The binder, a nanobody, covers a mixed surface on Lmo2707, a protein from Bacillota; the sequence shown may be only one domain of it. Two helical stretches and the loops beside them form a patch that is acidic in places and greasy or lined with hydroxyls in others. Every structure and every binding effect described here is computed, and nothing has been measured.

Target sequence: MIILNCPMKRDYITELLETYDKDGVTFKKIDEKGMKLTFETNIEDEEKAAKIAKETIKATEIGSVLYFQVSVG

Starting binder sequence: QVQLVESGGGLVQVGGSLRLSCVVSGSYSSYYILGWYRQAPGKRREMVADIFSSGKTFYAGSVKGRFTISRDNAKKTSYLQMNNVKPEDTGVYYCRLLSYGDYWGQGTQVTVSS

Computed backbone of the complex, before any changes:
């Protein structure tokens, strides 16, 4: 499980991660409660998936100025 | 090699409309974000609109309801329809492709005159 705590722009972040498909790595949102988004990933190395999610968000203009945290849950 | 070429910029009257085009050539992933950005003289470049490979769109608050981003996948082209333009819309408009790489066009000037 990849847990994302993100106060703002959660719709943008969801679209960004759910469209991600580089090197066969995928994300699927399975829960959203308040500012917390929970994603399922298709790879076993969840720490790698969390790093990919963080880097992908920060590559966008919106994501580069967002306050957010990514963790493995 | 990926290249982006903008067109359609020019002079437009306040309240008028203009359509910008961005043709993407070369090979890129099925995962991508096509975007339009703009830079006014003396200001930082800002995001105007993004369209994701899924077709989902997002807009800066200052243009929401007036501008529409769209895409023609067969032509590998992104469009920015600018309606009800304002003087503050004046600037150089850049197309951006974010995929495995991060690619920018050369920019096209839009000037809104009263």
């Amino acid at each position: 499980m990849i847990i994302l705590n993100c106060p703002m722009k959660r719709d943008y972040i969801t679209e960004l991660l759910e469209t991600y498909d580089k090197d066969g790595v995928t994300f699927k949102k399975i829960d959203e409660k308040g500012m917390k988004l929970t994603f399922e990933t298709n790879i076993e190395d969840e720490e790698k998936a969390a790093k990919i999610a963080k880097e992908t968000i920060k590559a966008t203009e919106i994501g580069s100025v967002l306050y957010f945290q990514v963790s493995v849950g | 090699q990926v290249q982006l070429v903008e067109s359609g910029g020019g002079l437009v009257q306040v309240g008028g409309s203009l359509r910008l085009s961005c043709v993407v050539s070369g090979s890129y992933s099925s995962y991508y974000i096509l975007g339009w950005y703009r830079q006014a003289p003396g200001k930082r470049r800002e995001m105007v609109a993004d369209i994701f490979s899924s077709g989902k769109t997002f807009y800066a608050g200052s243009v929401k309801g007036r501008f529409t981003i769209s895409r023609d996948n067969a032509k590998k082209t992104s469009y920015l329809q600018m309606n009800n333009v304002k003087p503050e819309d004046t600037g150089v408009y850049y197309c951006r492709l974010l995929s495995y790489g991060d690619y920018w066009g050369q920019g096209t000037q839009v000037t809104v005159s009263s």

On the target, the helical part of this patch consists of Asp11, Tyr12, Glu15, Leu16, Glu18 and Thr19, with Thr56, Ala59 and Ile62 further along the chain. The loops add Tyr20, Asp21, Lys22, Thr60 and Glu61. Acidic residues are plentiful, and Lys22 is the only basic one. Residues are numbered sequentially along each chain, so the nanobody numbers do not follow a standard antibody scheme.

The starting nanobody has no reliable predicted placement on this surface, so its contacts cannot be read residue by residue. It serves as the first template. Each design edits the current template, and its edits are carried forward only if it is predicted to bind better.

### Design 1: Ser53, Ser54, Ser99 and Tyr100

This design makes four edits to the binder: Ser53→Leu and Ser54→Tyr in CDR2, and Ser99→Asn and Tyr100→Arg in CDR3. Two small polar residues become large ones, a third gains an amide, and an aromatic ring gives way to a positive charge. What the old residues touch is unknown, because the template has no dependable pose.

Together, the edits likely make a looser binder than the template, so none is kept. The new design has no dependable pose either, and the contacts therefore offer no explanation. With four edits made at once, the predicted loss cannot be pinned on any one of them.

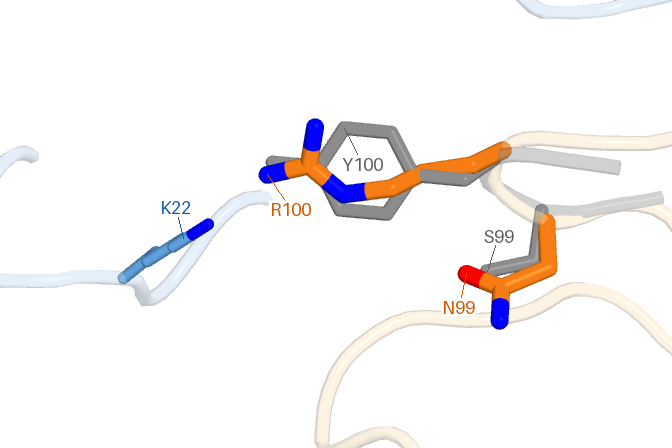
Close-up of Tyr100→Arg and Ser99→Asn near target Lys22, with the old side chains in gray, the new ones in orange and the target in blue; the old binder is laid onto the new pose. Each close-up shows one of several predicted models, with close polar atoms joined by dashes; the text goes by what most predictions agree on, which may be fewer bonds.

### Design 2: Tyr32

Tyr32→Gln replaces a bulky aromatic residue in CDR1 with a slimmer, fully polar one. The contacts of the old tyrosine are unknown, since the template is still the starting nanobody.

After Tyr32→Gln, the binder is expected to show a gain in affinity over the template, and Gln32 is carried forward. The model now settles on a clear placement. Gln32 hydrogen-bonds to the backbone of target Leu16 and to Thr19, and it also rests against Thr19. A plausible reason is that an amide suits this polar spot, where it can hydrogen-bond to both the target's backbone and a hydroxyl side chain.

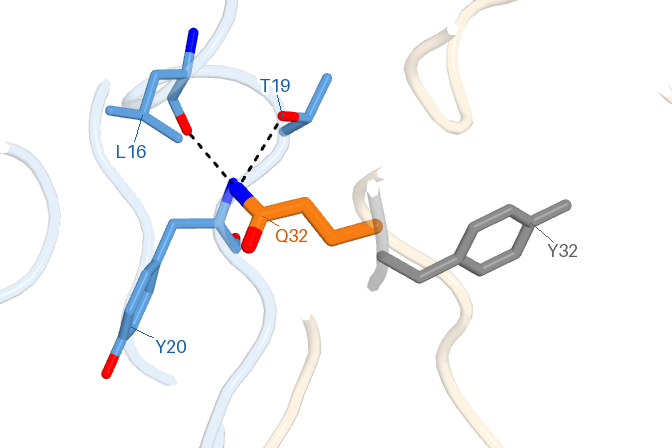
Close-up of Tyr32→Gln beside target residues Leu16, Thr19 and Tyr20.

### Design 3: Asp50

Asp50 sits at the start of CDR2 and hydrogen-bonds to target Tyr12. Asp50→Phe removes the acid and puts a large, nonpolar ring in its place.

Scored against the target, Asp50→Phe is predicted to bring a large loss in affinity, and the template keeps Asp50. The new design has no trustworthy pose, so the contacts of Phe50 cannot be described. The likely cost is the hydrogen bond to Tyr12, which a phenylalanine side chain cannot make.

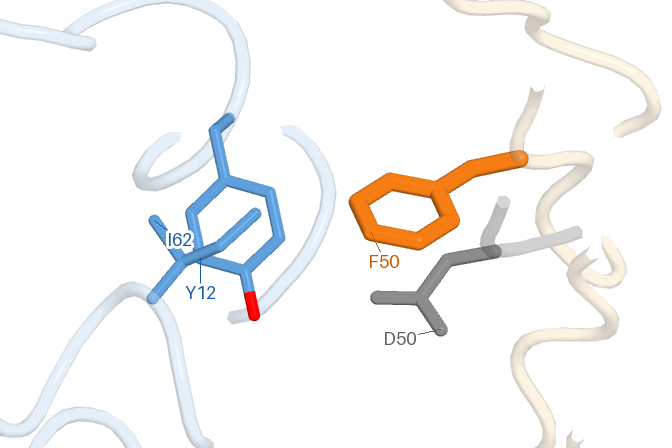
Close-up of Asp50→Phe with target residues Tyr12 and Ile62.

### Design 4: Phe52

Phe52, also in CDR2, lies against four target residues: Tyr12, Glu15, Leu16 and Thr19. Phe52→Val keeps the side chain nonpolar but makes it much smaller and removes the ring.

Phe52→Val is, by prediction, a large loss for binding, and Phe52 stays. The model no longer finds a placement it can support. Valine is probably too small to cover the area that the phenylalanine ring fills between these residues.

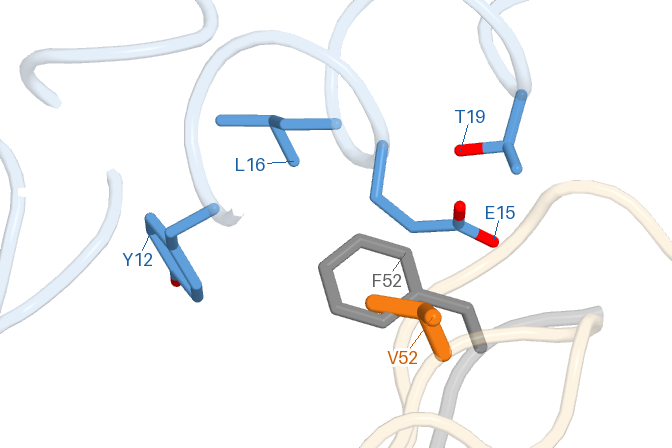
Close-up of Phe52→Val with target residues Tyr12, Glu15, Leu16 and Thr19.

### Design 5: Tyr100

With a pose now available, CDR3 residue Tyr100 can be seen at work. Its side chain hydrogen-bonds to the backbone of target Asp21 and lies against Lys22. Tyr100→Ala cuts the side chain back to a single methyl group.

Tyr100→Ala likely leaves the binder about as tight as the template, neither better nor worse, and the edit is not kept. Ala100 still touches Lys22, but the hydrogen bond to Asp21 is gone. The inference is that this bond adds little to the predicted affinity in this template.

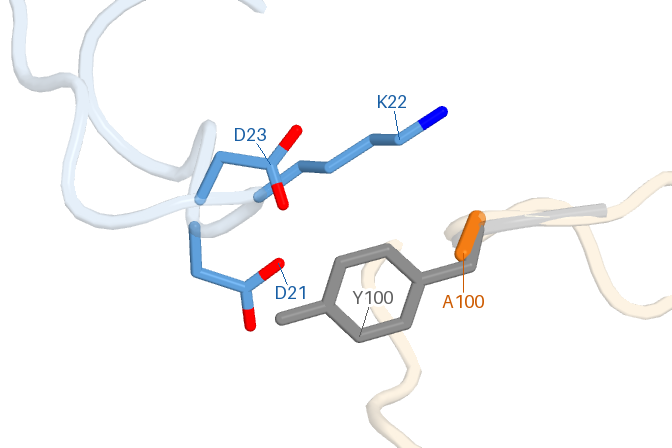
Close-up of Tyr100→Ala with target residues Asp21, Lys22 and Asp23.

### Design 6: Tyr100 again

Tyr100→Ser tests the same position with a side chain that is small but polar. The template is unchanged, so the tyrosine still bonds to the Asp21 backbone and rests against Lys22.

After Tyr100→Ser, the binder is expected to show near parity in affinity with the template, which stays as it is. Ser100 keeps the contact with Lys22 and, like alanine, makes no hydrogen bond to Asp21. Two small residues giving the same predicted result suggests that the tyrosine ring is not essential here.

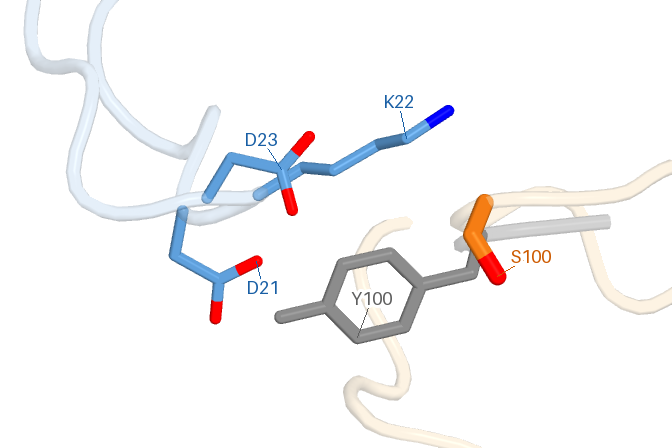
Close-up of Tyr100→Ser with target residues Asp21, Lys22 and Asp23.

### Design 7: Gln32, Ile33, Phe52 and Leu98

Four edits come together: Gln32→Met and Ile33→Ser in CDR1, Phe52→Leu in CDR2, and Leu98→His in CDR3. Gln32 bonds to Thr19 and the Leu16 backbone, and Phe52 covers Tyr12, Glu15, Leu16 and Thr19. Leu98 lies against Ala59 and Thr60, while Ile33 makes only slight contact with Tyr12, Leu16 and Thr60.

Scored against the target, the combination is predicted to lose a great deal of affinity, and all four edits are dropped. No dependable pose remains. The set swaps polar for nonpolar at one position and nonpolar for polar at two others, so several contacts could be at fault, and the design cannot separate them.

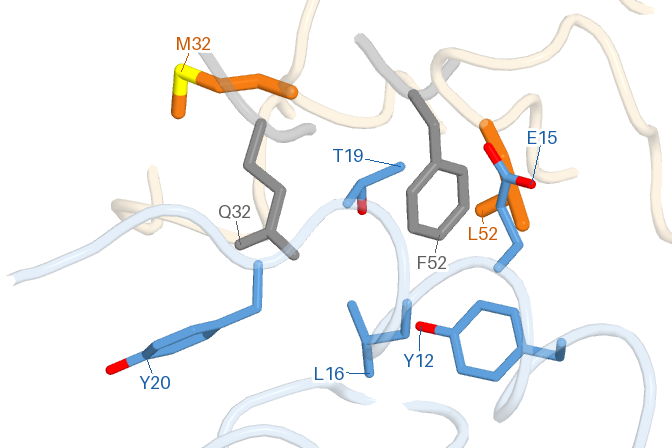
Close-up of Phe52→Leu and Gln32→Met with target residues Tyr12, Glu15, Leu16, Thr19 and Tyr20.

### Design 8: Phe52 again

Phe52→Trp goes the other way in size from the earlier valine edit. It keeps an aromatic side chain but makes it larger. In the template, Phe52 still rests against Tyr12, Glu15, Leu16 and Thr19.

Phe52→Trp is predicted to be a large loss for binding, so phenylalanine remains. The model gives no convincing placement for the tryptophan. Since a smaller side chain and a larger one both fare badly in prediction, the site seems to have room for a ring of about phenylalanine's size and little more.

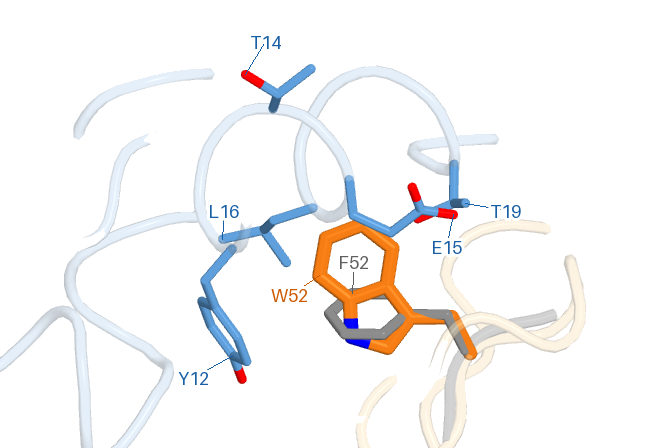
Close-up of Phe52→Trp, with the variant laid onto the earlier design's pose, and target residues Tyr12, Thr14, Glu15, Leu16 and Thr19.

### Design 9: Tyr31 and Ser99

Tyr31→Leu in CDR1 and Ser99→Gly in CDR3 are made together. Neither Tyr31 nor Ser99 has a lasting contact with the target in the template.

The pair likely makes a tighter binder than the template, and both edits are carried forward. Leu31 now grazes Asp21, and the backbone of Gly99 hydrogen-bonds to Lys22. In exchange, Tyr100 loses its bond to the Asp21 backbone. Glycine's flexibility may help the CDR3 backbone reach Lys22, but the two edits were not tested apart, so the credit remains shared.

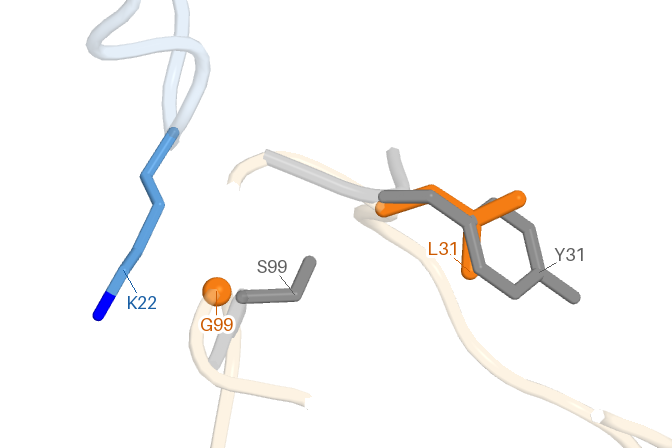
Close-up of Ser99→Gly and Tyr31→Leu near target Lys22.

### Design 10: Asp102

Asp102 lies near the end of CDR3 and has no steady contact with the target. Asp102→Val trades its negative charge for a compact nonpolar side chain.

After Asp102→Val, the binder is expected to gain affinity over the template, and Val102 is kept. It lightly touches Ala59. Elsewhere, Tyr37 gains a hydrogen bond and Arg96 a salt bridge, both to Glu61, and Asp50 now also rests against Tyr12. Arg96 gives up its bond to the Ala59 backbone, and Met47 its contact with Glu61. The simplest inference is that a nonpolar side chain suits the neighborhood of Ala59 better than a charged one.

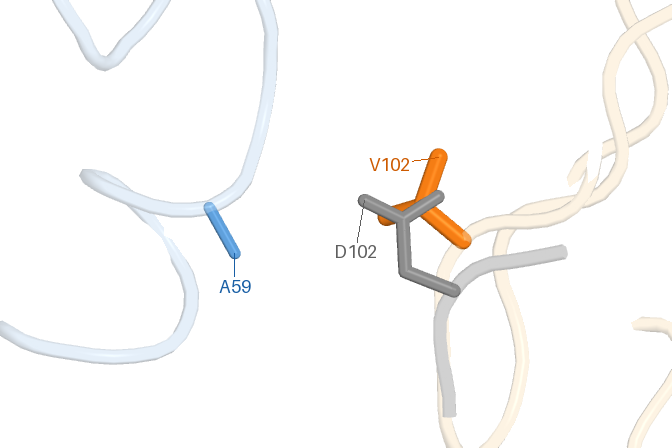
Close-up of Asp102→Val beside target Ala59.

### Design 11: Tyr28

Tyr28→Phe removes one hydroxyl from a CDR1 residue that has no steady contact with the target.

Scored against the target, Tyr28→Phe is predicted to leave affinity about the same, and the template does not change. Phe28 makes no steady contact either. Three contacts with Glu61 do disappear from the model: the Tyr37 hydrogen bond, the Arg96 salt bridge and the packing of Trp104. The contacts do not explain why their absence costs nothing in the prediction, so they are best not given much weight one by one.

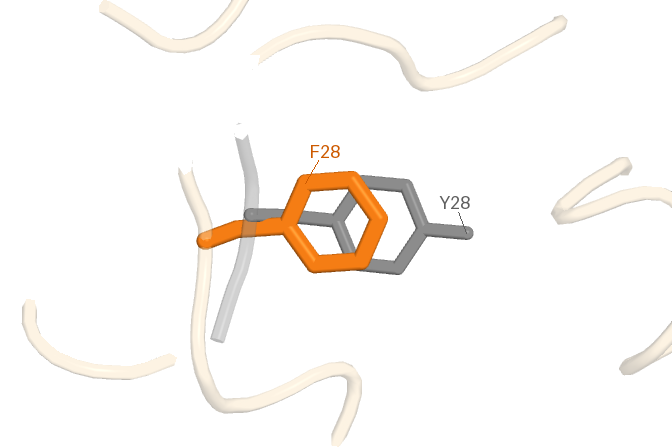
Close-up of Tyr28→Phe, where no target residue is close enough to be drawn.

### Design 12: Tyr100 to histidine

In the current template, Tyr100 rests against Lys22 and hydrogen-bonds to Asp23. Tyr100→His keeps an aromatic ring but makes it smaller and more polar.

Tyr100→His is a predicted gain for binding, and His100 joins the template. It stays against Lys22 and hydrogen-bonds to Asp21 instead of Asp23, while Gln32 loses a hydrogen bond to Lys22. Histidine plausibly suits this spot because its compact ring can lie against Lys22 and still offer a polar group to a neighboring acid.

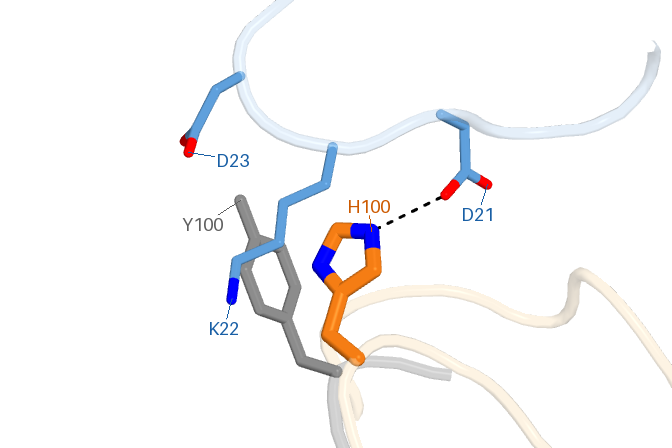
Close-up of Tyr100→His with target residues Asp21, Lys22 and Asp23.

### Design 13: Lys56

Lys56, in CDR2, lies along Glu15. Lys56→Arg preserves the positive charge and changes the group that carries it.

Lys56→Arg likely makes the binder neither clearly tighter nor clearly looser than the template, and Lys56 stays. Arg56 keeps its place against Glu15 and adds salt bridges to both Asp11 and Glu15. These extra contacts bring no predicted benefit, perhaps because charged groups must give up water to pair.

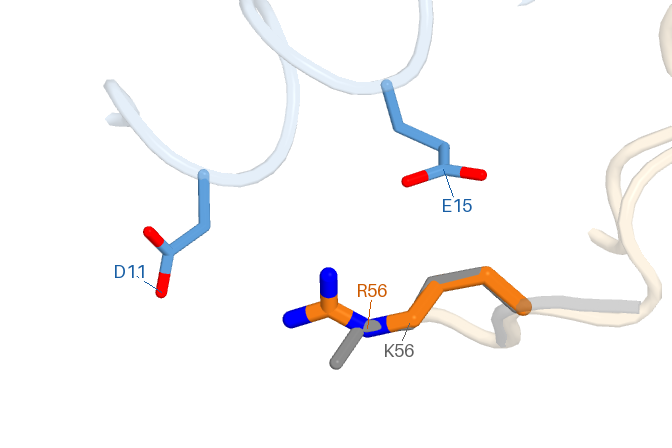
Close-up of Lys56→Arg with target residues Asp11 and Glu15.

### Design 14: His100

His100 now hydrogen-bonds to Asp21 and rests against Lys22. His100→Lys replaces the ring with a long, flexible, positively charged chain.

After His100→Lys, the binder is expected to lose affinity relative to the template, and histidine is retained. Lys100 forms a salt bridge with Asp23 but gives up both of histidine's contacts. Other residues shift too: Gln32 bonds to Lys22 but no longer to the Thr19 backbone, while Arg96 and Leu98 pick up contacts with Ala59. A likely drawback is repulsion between the new lysine and the target's Lys22.

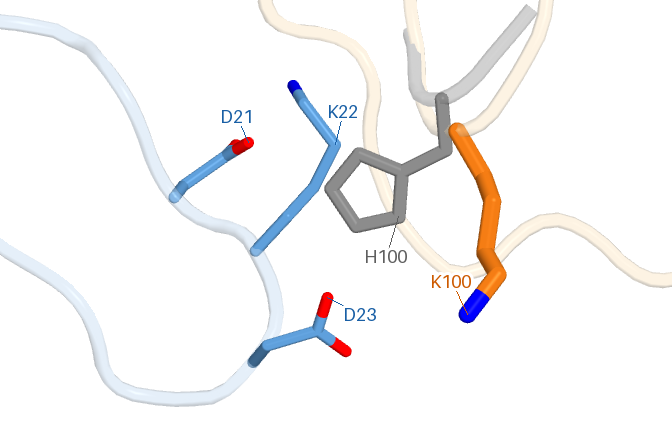
Close-up of His100→Lys with target residues Asp21, Lys22 and Asp23.

### Design 15: Val102

Val102→Asp restores the starting residue at this position, now in a template that carries His100. Val102 has only a light contact with Ala59.

Scored against the target, Val102→Asp is predicted to cause a large loss of affinity, and valine stays. Asp102 has no steady contact with the target, although His100 gains a hydrogen bond to the Lys22 backbone. As in the earlier edit at this position, the inference is that a charge is poorly placed next to Ala59.

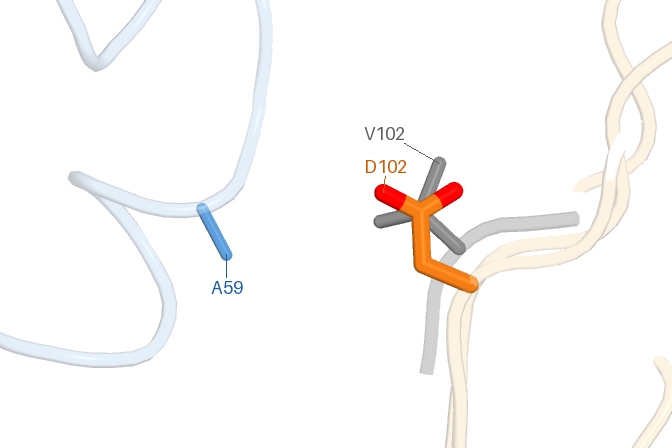
Close-up of Val102→Asp beside target Ala59.

### Design 16: Gln32, Phe58, His100 and Val102

This design combines Gln32→Tyr, Phe58→Tyr, His100→Ser and Val102→Asp. Gln32 bonds to Thr19 and to the backbones of Leu16 and Thr19. Phe58, in CDR2, rests against Asp11, Tyr12 and Glu15. His100 holds Asp21 and Lys22, and Val102 brushes Ala59.

Taken together, the edits are predicted to be a large loss for binding, and none is kept. The model offers no reliable pose. Val102→Asp alone already carries a large predicted loss in this template, so the result says little about the other three, including the hydroxyl added at position 58.

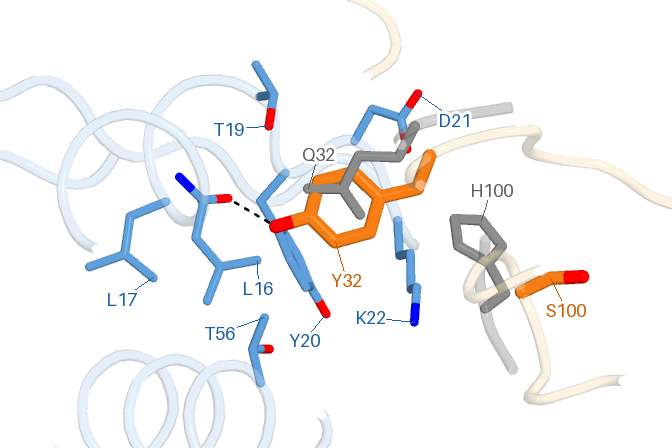
Close-up of Gln32→Tyr and His100→Ser with target residues Leu16, Leu17, Thr19, Tyr20, Asp21, Lys22 and Thr56.

### Design 17: Asp50 and Val102

Asp50→Pro and Val102→Gly are made together. Asp50 both hydrogen-bonds to Tyr12 and rests against it, and Val102 touches Ala59 lightly.

The pair likely makes a much looser binder than the template, which is left unchanged. No dependable pose is found. Proline's side chain cannot replace aspartate's hydrogen bond, and glycine has no side chain to set against Ala59. Either loss could contribute, and the design does not tell them apart.

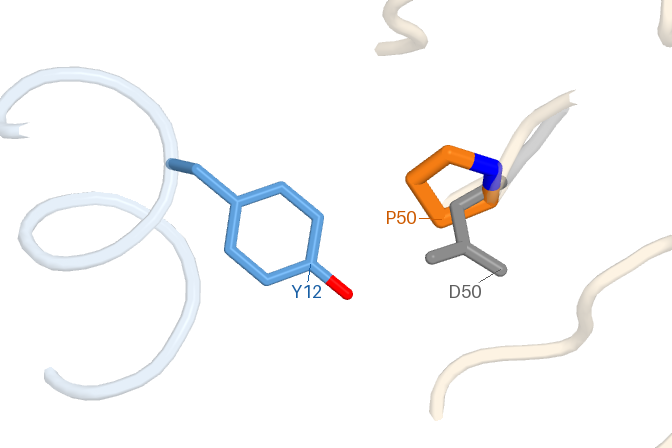
Close-up of Asp50→Pro, with the variant laid onto the earlier design's pose, and target Tyr12.

### Design 18: Tyr28, Ile33, Ser54 and Arg96

Four edits are combined: Tyr28→Phe and Ile33→Leu in CDR1, Ser54→Arg in CDR2, and Arg96→Phe in CDR3. Tyr28 has no steady contact. Ile33 grazes Tyr12 and Leu16, Ser54 hydrogen-bonds to Glu15, and Arg96 grazes Tyr12 and Glu61.

After these edits, the binder is expected to show a gain in affinity over the template, and all four are carried forward. Arg54 forms salt bridges with Glu15 and Glu18 and lies against Thr19. Leu33 lightly touches Tyr12 and Thr60, and Phe96 touches Ala59 and Thr60. Arg45 now pairs with Glu61, Met47 rests on Ile62, and Val102 settles more firmly on Ala59, while Gln32 loses its bond to the Thr19 backbone. Arginine's charge matches the acids around it, but no single edit can claim the gain.

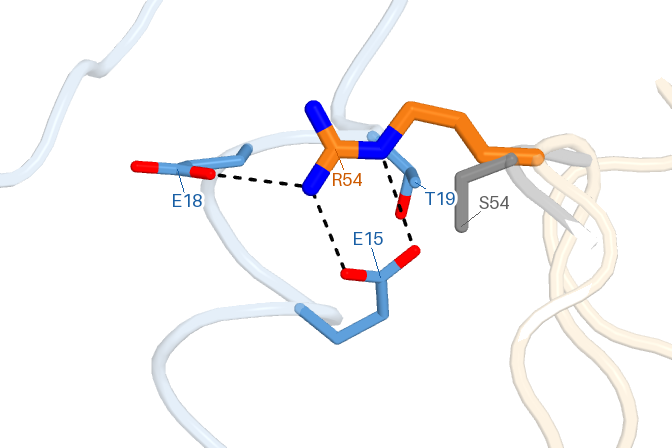
Close-up of Ser54→Arg with target residues Glu15, Glu18 and Thr19.

### Design 19: Ser30, Arg54, Phe96 and Leu98

The edits are Ser30→Gly in CDR1, Arg54→Gly in CDR2, and Phe96→Tyr and Leu98→Thr in CDR3. Ser30 hydrogen-bonds to Asp21. Arg54 pairs with Glu15 and Glu18 and rests on Thr19. Phe96 and Leu98 make light contacts around Ala59 and Thr60, with Leu98 also reaching Leu16 and Thr56.

Scored against the target, the combination is predicted to lose much of its affinity, and the template stands. The model finds no dependable pose. Glycine at 54 removes a charge that faces two acids, which may matter, but the other three edits could contribute as well.

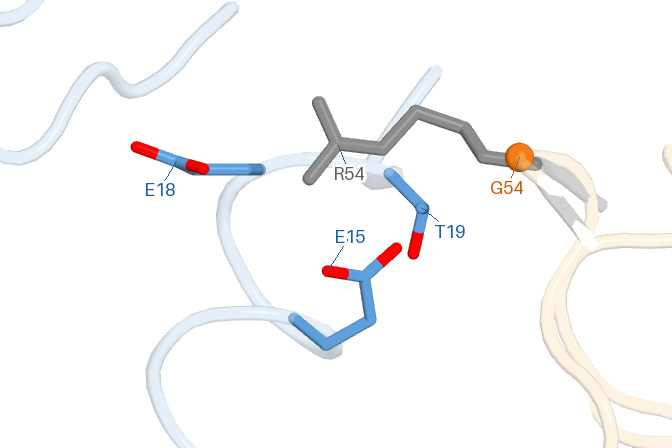
Close-up of Arg54→Gly with target residues Glu15, Glu18 and Thr19.

### The best design and what this surface favors

The best design overall is the template that came out of the Tyr28, Ile33, Ser54 and Arg96 edits. It also carries Gln32, Leu31, Gly99, Val102 and His100, and it is predicted to bind far better than the starting nanobody.

Final binder sequence: QVQLVESGGGLVQVGGSLRLSCVVSGSFSSLQLLGWYRQAPGKRREMVADIFSRGKTFYAGSVKGRFTISRDNAKKTSYLQMNNVKPEDTGVYYCFLLGHGVYWGQGTQVTVSS

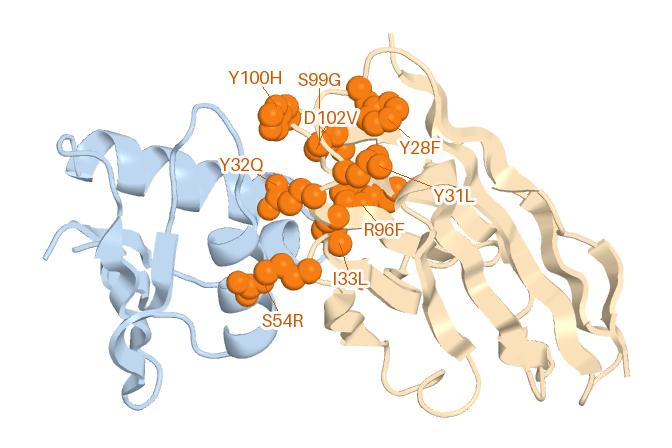
The whole final complex, with the target in pale blue, the binder in pale orange and the side chains that differ from the start shown as orange spheres.

The predictions favor a binder that centers CDR2 on the helical residues from Asp11 to Thr19. Position 52 wants phenylalanine: valine and tryptophan each bring a large predicted loss alone, and leucine appears only in a failing combination. Position 50 wants aspartate, which can bond to Tyr12. Phenylalanine there is strongly disfavored, and proline fares badly alongside another edit. Phe58 also covers this helix, though it has been varied only in company.

Around that core, polar and positive side chains suit the polar and acidic parts of the target. Gln32 serves Leu16 and Thr19 well. Arg54 faces Glu15 and Glu18, a promising match whose separate value is untested. At position 56, lysine and arginine are predicted to be about equal, so extra salt bridges do not guarantee a gain.

In CDR3, position 100 favors histidine, which touches both Asp21 and Lys22. Tyrosine, alanine and serine were about equal in an earlier template, and lysine is predicted to be worse than histidine. Position 102 favors valine against Ala59, and aspartate is best avoided there. Near Glu61 and Ile62, framework residues Tyr37, Arg45, Met47 and Trp104 complete the modelled contact, but none has been edited, so their individual importance remains open.